Scientist: The surface this binder covers is an exposed strand and its neighbouring helices and loops, on a bacterial N-acetyltransferase domain-containing protein.

The target sequence is: MPLAHHIRFNPRPLEAAKQALPRSCHGVYIEYSDLIVDMGRIVGDGALNFEIVDVAVDPEHQGKGLGRKVMEALMSWLGQQAPVGAYITLIADVPELYEKFGFKTVRPESEGMALIWGSH

The starting minibinder, 76 residues long, is: MKILSFTKLPDGSFLLAYERGNQQIRYVISKNKVYLDPKFPSLNSPKPSPEAKEKAAEFASKLLGIPKEEIRKLFR

Computed backbone of the complex, before any changes:
């Protein structure tokens, strides 16, 4: 299973994680010594809307520029595949990383909003 | 350092890429076939190593939900 299985505060459901890979547009995984230590994934409709999800770095390898390297690969893919005018979104736990790639907050024009399903 | 990636293609197959150093090897996988991508020939890549084939099989197994052993048979 991908490293993203646990990069969040809560573990992802295993069955849903297995389904997510083949439904994704693109995924990037970096290995050191046969261990996945960095990852990121792009989901979306392939045309109008894309979201960068599951950008994650193994804690033992943090501080080595790996998050930037995954983002470089993801942005390169978007540059080759995303139509001009496509809307690219993400939820940033480390905004400074993504600002270097041109991401900006959507305030004050809009709000980012989220809900974890099934917590009701 | 090794970089693995996949791209979902419009026909539902997947383009897998494996990078090590300055070399990239690309495979197209689908339900019953794995082959080097003839539309994207790897002009700067060597013939696939056993390591690259094994990584592609592992990745394809996760993407297709097929046991890795069955994927390995498709390479042969």

How do they fit together?

Colleague: These structures and outcomes are all computed, not measured, so real binding may differ. The binder's first strand pairs with the target's, backbone to backbone, at target C25, G27, Y29 and E31, and a binder helix lies alongside. This design is our baseline until a mutant improves on it.

Scientist: Binder K8 hydrogen-bonds to the backbone of target P22 and pairs with C25. If we swap in K8A, does the binder hold on any differently?

Colleague: Yes, it is predicted to lose some hold. Alanine keeps the strand pairing but gives up the bond to P22, so the lysine side chain probably contributes.

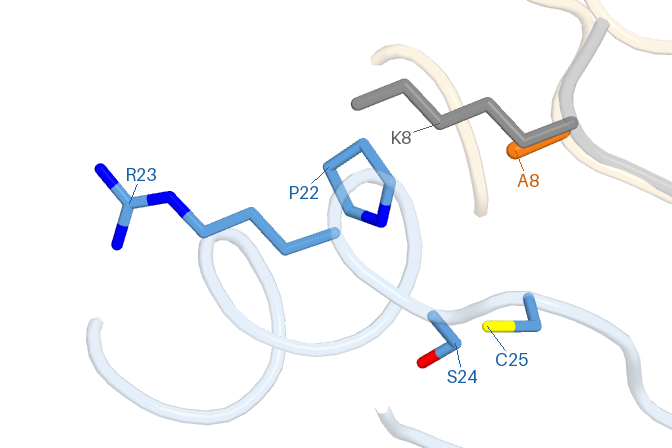
K8A beside target P22, R23, S24 and C25, with the old side chain gray, the new one orange and target residues blue. In every panel, a dashed line is a polar contact in that particular model; the text counts only contacts that most of the models share.

Scientist: On that binder strand, S5 touches target V28, F6 nestles among L21, S24, H26, G27 and Y29, and T7 hydrogen-bonds to H26 and W77. Does S5D/F6I/T7E reduce affinity?

Colleague: Yes, predicted affinity falls sharply, and no reliable bound arrangement emerges. Losing the ring or adding two acids could be responsible.

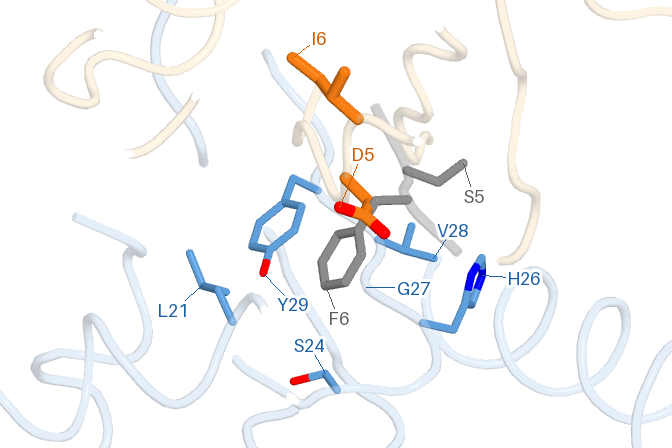
F6I and S5D laid onto the baseline pose, near target L21, H26, V28 and Y29.

Scientist: Binder T7 and K8 bond to target H26, W77 and P22, while K55, on the binder helix, forms a salt bridge with target E31. After T7M/K8I/K55Y, does binding go down?

Colleague: Yes, predicted binding goes far down, leaving the binder's placement uncertain. A hydroxyl and two charges leave their partners together, a plausible cause.

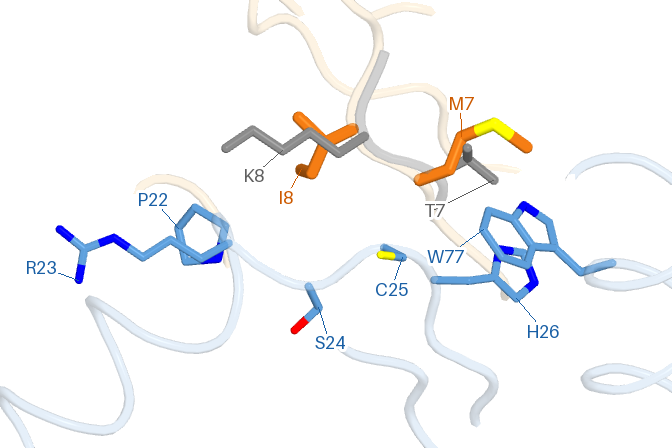
T7M and K8I near target P22, C25, H26 and W77.

Scientist: Binder L4 pairs with target Y29 and rests against E31. Would you expect L4P/S5V/K55Y, which also alters the V28 contact and the salt bridge, to loosen the hold?

Colleague: Yes, the modelled hold loosens greatly, with no trustworthy contacts to inspect. Proline lacks a backbone NH and could disrupt strand pairing, though its effect isn't isolated.

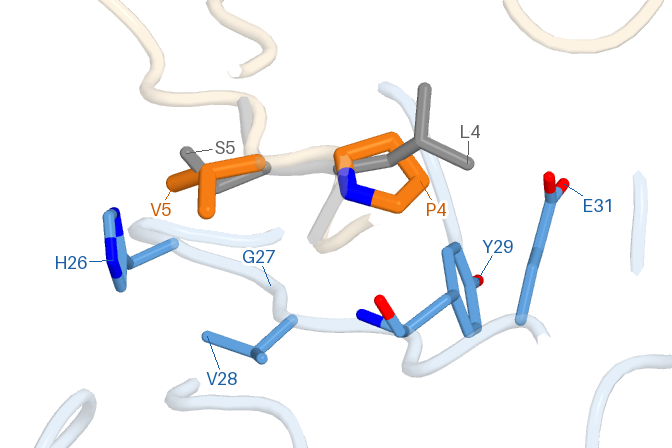
L4P and S5V near target V28, Y29 and E31.

Scientist: Binder M1, just before the strand, lies against target I30, Y32 and K69. M1W/F6L/T7V changes it and both residues touching target H26. Should I worry about binding?

Colleague: Yes, it is predicted to worsen severely, and the docking is unclear. Valine can't reproduce threonine's side-chain hydrogen bonds, but the lost phenyl ring or bulky tryptophan may matter too.

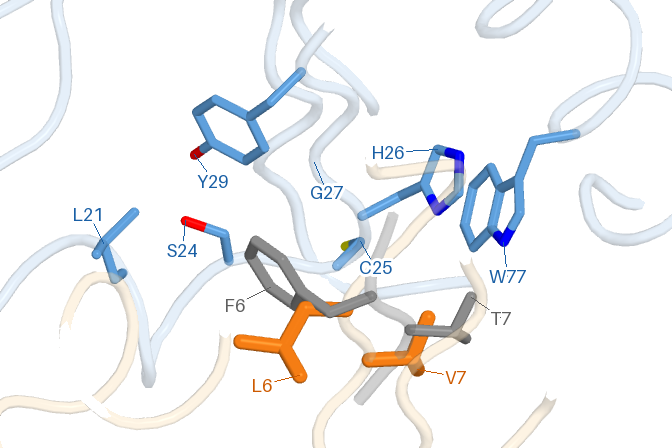
F6L and T7V laid onto the baseline pose, near target L21, H26, Y29 and W77.

Scientist: Where does F6T alone stand relative to the baseline? It replaces the ring lying between target L21 and Y29.

Colleague: Behind it in predicted binding. Threonine retains the backbone bonds to target H26 and G27 but loses the packing, which suggests that the ring adds grip beyond strand pairing.

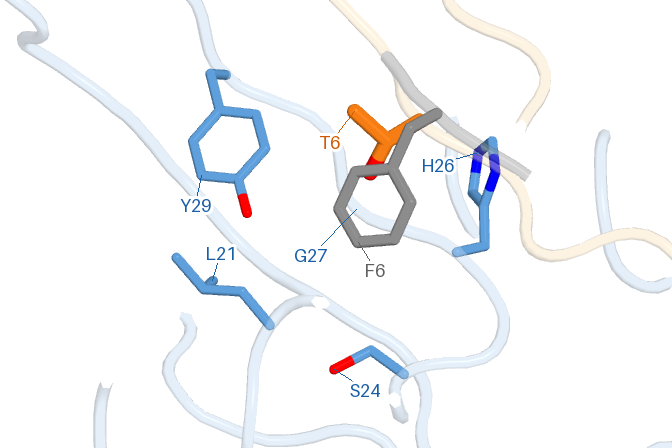
F6T among target L21, S24, H26, G27 and Y29.

Scientist: K55E reverses the binder's charge opposite target E31. Does that mutant hold on any differently?

Colleague: Not really; the predicted hold is about the same, and the baseline stays. The salt bridge goes, but binder K62 forms one with E31, perhaps compensating. Binder L63 also moves from target L21 to Y29, which binder F59 releases.

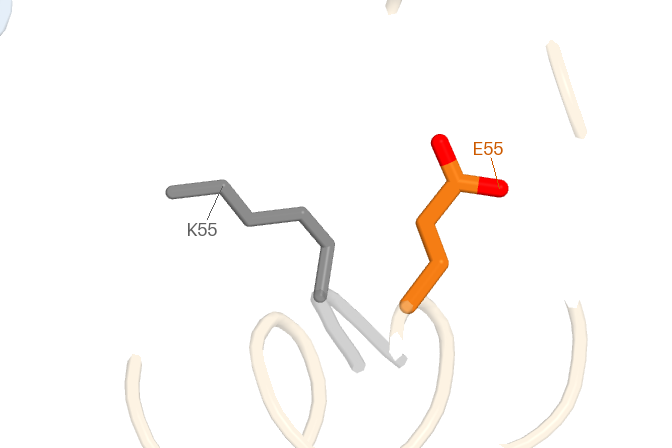
K55E with the old binder laid onto the new pose and no target residue near enough to draw.

Scientist: Binder L63, on the helix, touches target L21, while L4 meets Y29 and E31, and T7 meets H26 and W77. Does L4R/T7S/L63K reduce affinity?

Colleague: Yes, computed affinity drops steeply, without a dependable structure of the complex. Serine keeps a hydroxyl, so its missing methyl or the charges replacing two leucines may be to blame.

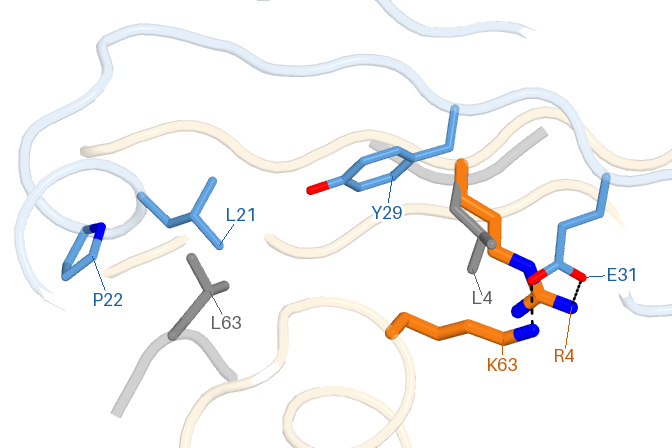
L4R and L63K near target L21, P22, Y29 and E31.

Scientist: L4R/F6I/D11N changes two binder residues beside target Y29, plus a loop residue with no lasting target contact. Does binding go down?

Colleague: Yes, a long way in the prediction, which can't place the binder with confidence. That fits a need for the F6 ring, although the other substitutions may contribute.

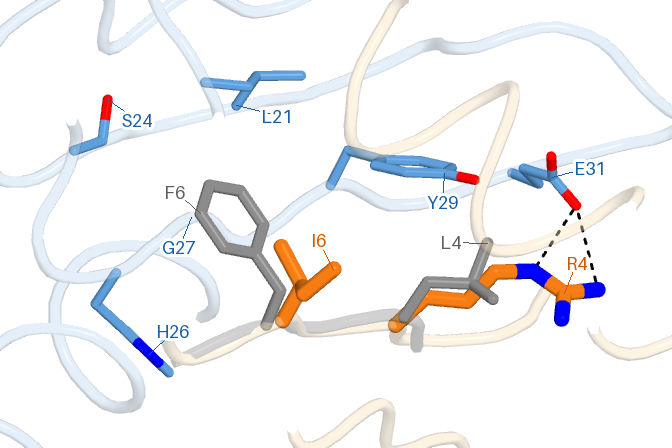
F6I and L4R near target L21, H26, Y29 and E31.

Scientist: Binder I3 only grazes target V28, Y29 and I30, and helix residue L64 has no regular partner on the target. Would you expect I3V/F6I/L64K, which also removes the ring beside target L21, to loosen the hold?

Colleague: Yes, the expected hold is much looser and the interface unresolved. Isoleucine may fit the ring's site poorly, or lysine may unsettle the binder's own packing.

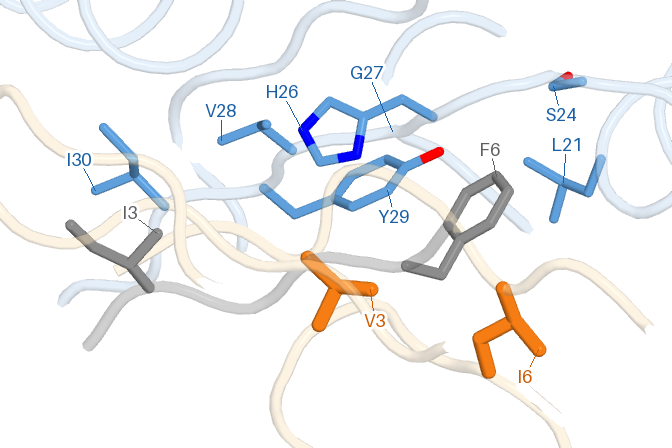
F6I and I3V laid onto the baseline pose, near target L21, V28, Y29 and I30.

Scientist: K8T puts a short polar side chain where lysine bonds to target P22. I'm worried it might wreck binding. Should I be?

Colleague: Binding is predicted to worsen, yes. Yet threonine keeps the bonds to target P22 and C25 and adds one to the S24 backbone. Those contacts don't explain the loss; lysine's length or charge may matter.

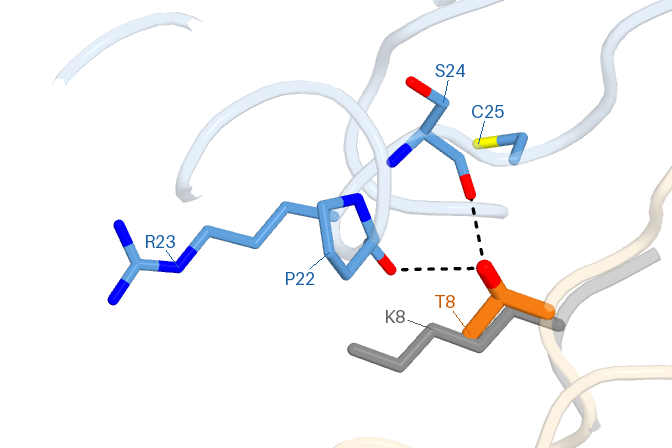
K8T beside target P22, R23, S24 and C25.

Scientist: Binder K2 pairs with target E31 and forms a salt bridge with D34. F14, on the binder's second strand, leans on target P22, and F6 on L21. Where does K2N/F6L/F14Q stand?

Colleague: Far behind the baseline in predicted binding, with no convincing fit. Removing a charge and two aromatic rings probably costs too much, but I can't apportion the loss.

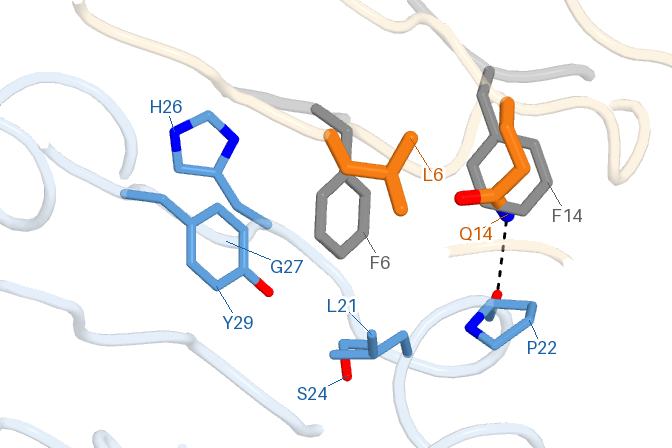
F6L and F14Q near target L21, P22, H26 and Y29.

Scientist: On the binder helix, F59 rests on target Y29 and K62 brushes L21, while binder I3 skims the target strand. With I3K/F59D/K62E, is the hold any different?

Colleague: Yes, it is predicted to hold on better, and this mutant becomes the baseline. Binder E62 lies against target P2, L3 and L21 and hydrogen-bonds to the backbone of L3 and A4. Binder K3 settles on target V28, D59 grazes target L3, and binder L4 gains contact with L3, though binder M1 loses K69. A carboxylate suits exposed backbone NH groups, so engaging the target's N-terminal loop may explain the gain, but no single substitution can take credit.

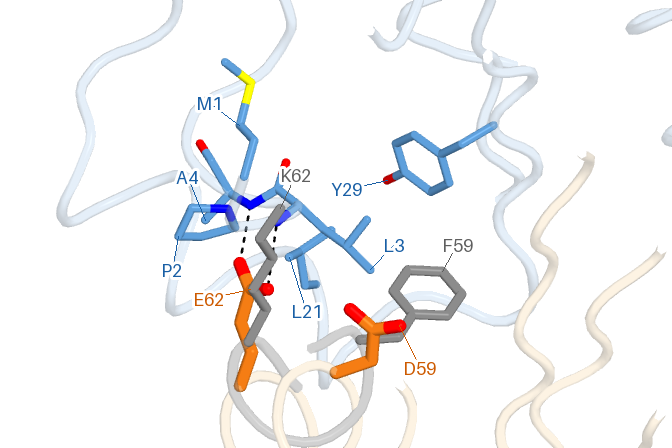
K62E and F59D near target P2, L3, A4, L21 and Y29.

Scientist: Binder L4 now touches target L3, with F6 still against L21 and Y29, and F14 against P22. Does L4F/F6Y/F14L reduce affinity?

Colleague: Yes, predicted affinity is far below the new baseline's, and the bound geometry is doubtful. These substitutions stay largely hydrophobic, so shape may matter at one or more sites.

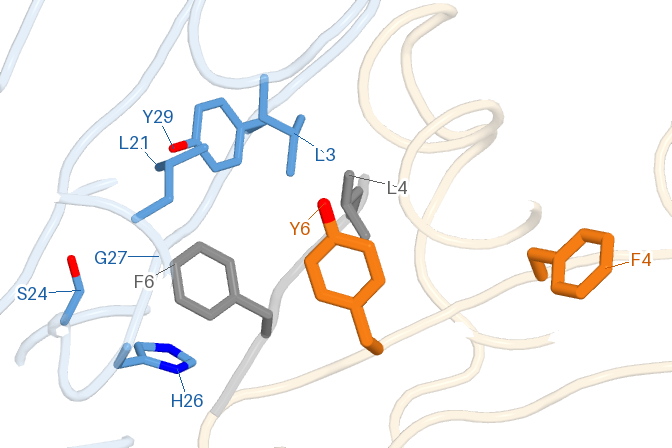
F6Y and L4F laid onto the baseline pose, near target L3, L21, H26 and Y29.

Scientist: Binder K8 still bonds to target P22 and C25. After K8L, does binding go down?

Colleague: Yes, modelled binding falls heavily, with no clear docking. Leucine offers bulk but neither charge nor a side-chain hydrogen bond, probably a poor match for exposed backbone.

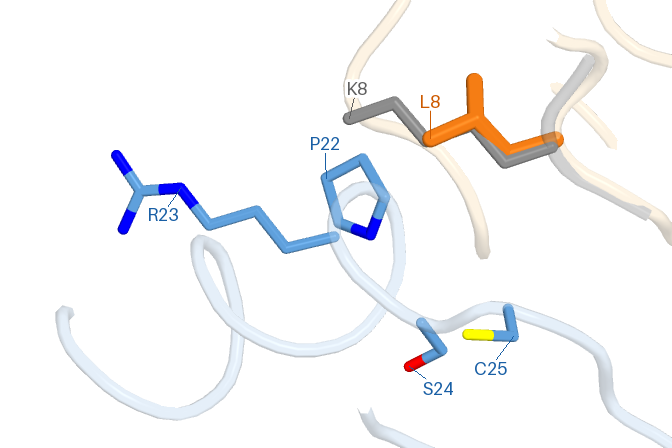
K8L beside target P22, R23, S24 and C25.

Scientist: Would you expect K8E, at that same contact with target P22, to loosen the hold?

Colleague: Yes, the predicted hold is far weaker, and new contacts can't be assigned. Glutamate is polar but normally can't donate a hydrogen bond to a carbonyl. Together with alanine, threonine and leucine, it suggests a preference for a long, positive donor.

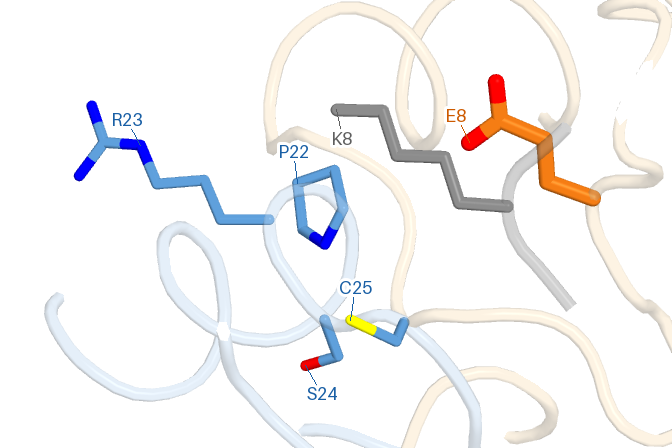
K8E laid onto the baseline pose, beside target P22, R23, S24 and C25.

Scientist: L4R/F6I/T7E replaces the binder side chains against target L3, L21 and W77, respectively. Should I be worried?

Colleague: Yes, binding is expected to suffer badly, and no credible complex appears. Putting charges at two packed sites while removing the ring likely undermines the strand's fit.

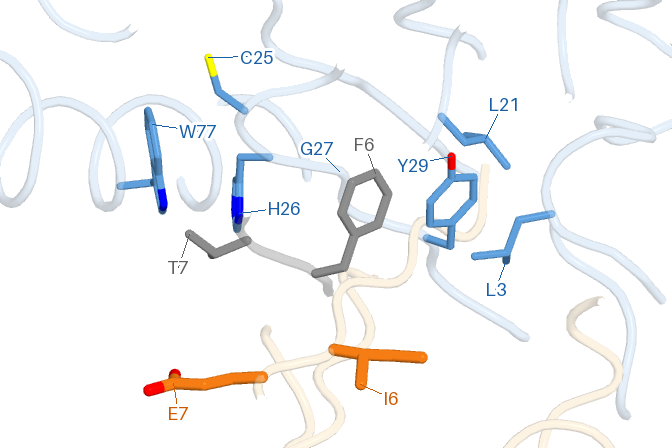
F6I and T7E laid onto the baseline pose, near target L21, H26, Y29 and W77.

Scientist: Binder S5 contacts target V28, F6 sits by H26 and Y29, and D59 just reaches L3. Where does S5H/F6Q/D59L stand?

Colleague: Far behind the baseline in computed binding, with its position unsettled. Glutamine may be a poor substitute for the ring, though the other two substitutions could share the blame.

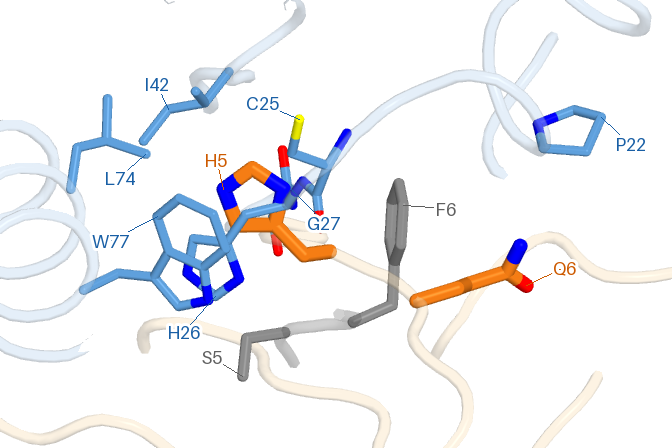
F6Q and S5H laid onto the baseline pose, near target P22, H26, G27 and W77.

Scientist: Binder P48 sits in a loop with no persistent target contact. Does P48D change the hold?

Colleague: Yes, it is predicted to hold on better, so it joins the baseline. D48 makes no lasting target contact either, while binder M1 regains target K69. The contacts offer little explanation; the effect may be indirect, through loop shape or charge.

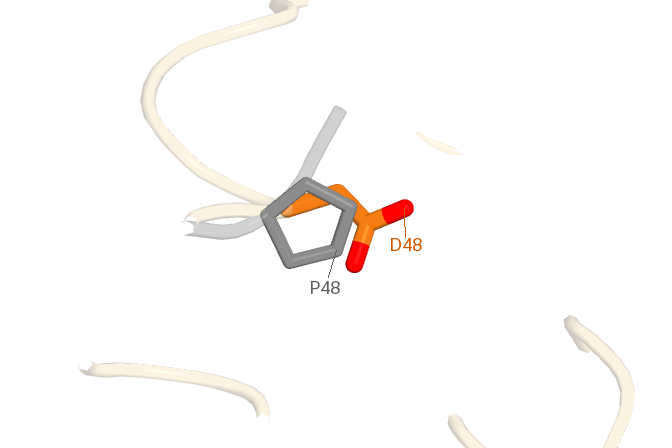
P48D, with no target residue near enough to draw.

Scientist: Which design comes out best overall?

Colleague: The one carrying I3K/P48D/F59D/K62E. Its predicted binding is far better than the starting design's, and its interface is modelled with confidence.

Its sequence is: MKKLSFTKLPDGSFLLAYERGNQQIRYVISKNKVYLDPKFPSLNSPKDSPEAKEKAAEDASELLGIPKEEIRKLFR

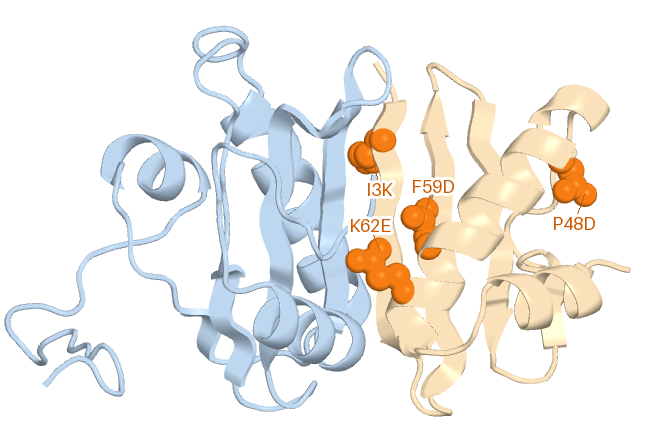
The final complex, with the target pale blue, the binder pale orange and side chains that differ from the start as orange spheres.

Scientist: So what does this target want from a binder?

Colleague: The predictions favor a strand paired along target C25 to E31. Single substitutions support phenylalanine at binder position 6, between target L21 and Y29, and lysine at position 8, reaching the P22 backbone. Less directly, they favor keeping binder T7 for polar bonds to target H26 and W77, K2 opposite target D34, and hydrophobic packing from binder M1, L4, F14 and L63.

They also favor binder K3, D59 and E62 as a set, with the glutamate engaging the target's N-terminal backbone, and aspartate at loop position 48. Binder K55 seems dispensable, at least while K62 can stand in. The things to avoid are replacing F6 or K8 and, more tentatively, putting proline in the pairing strand or changing several of its close-fitting side chains at once.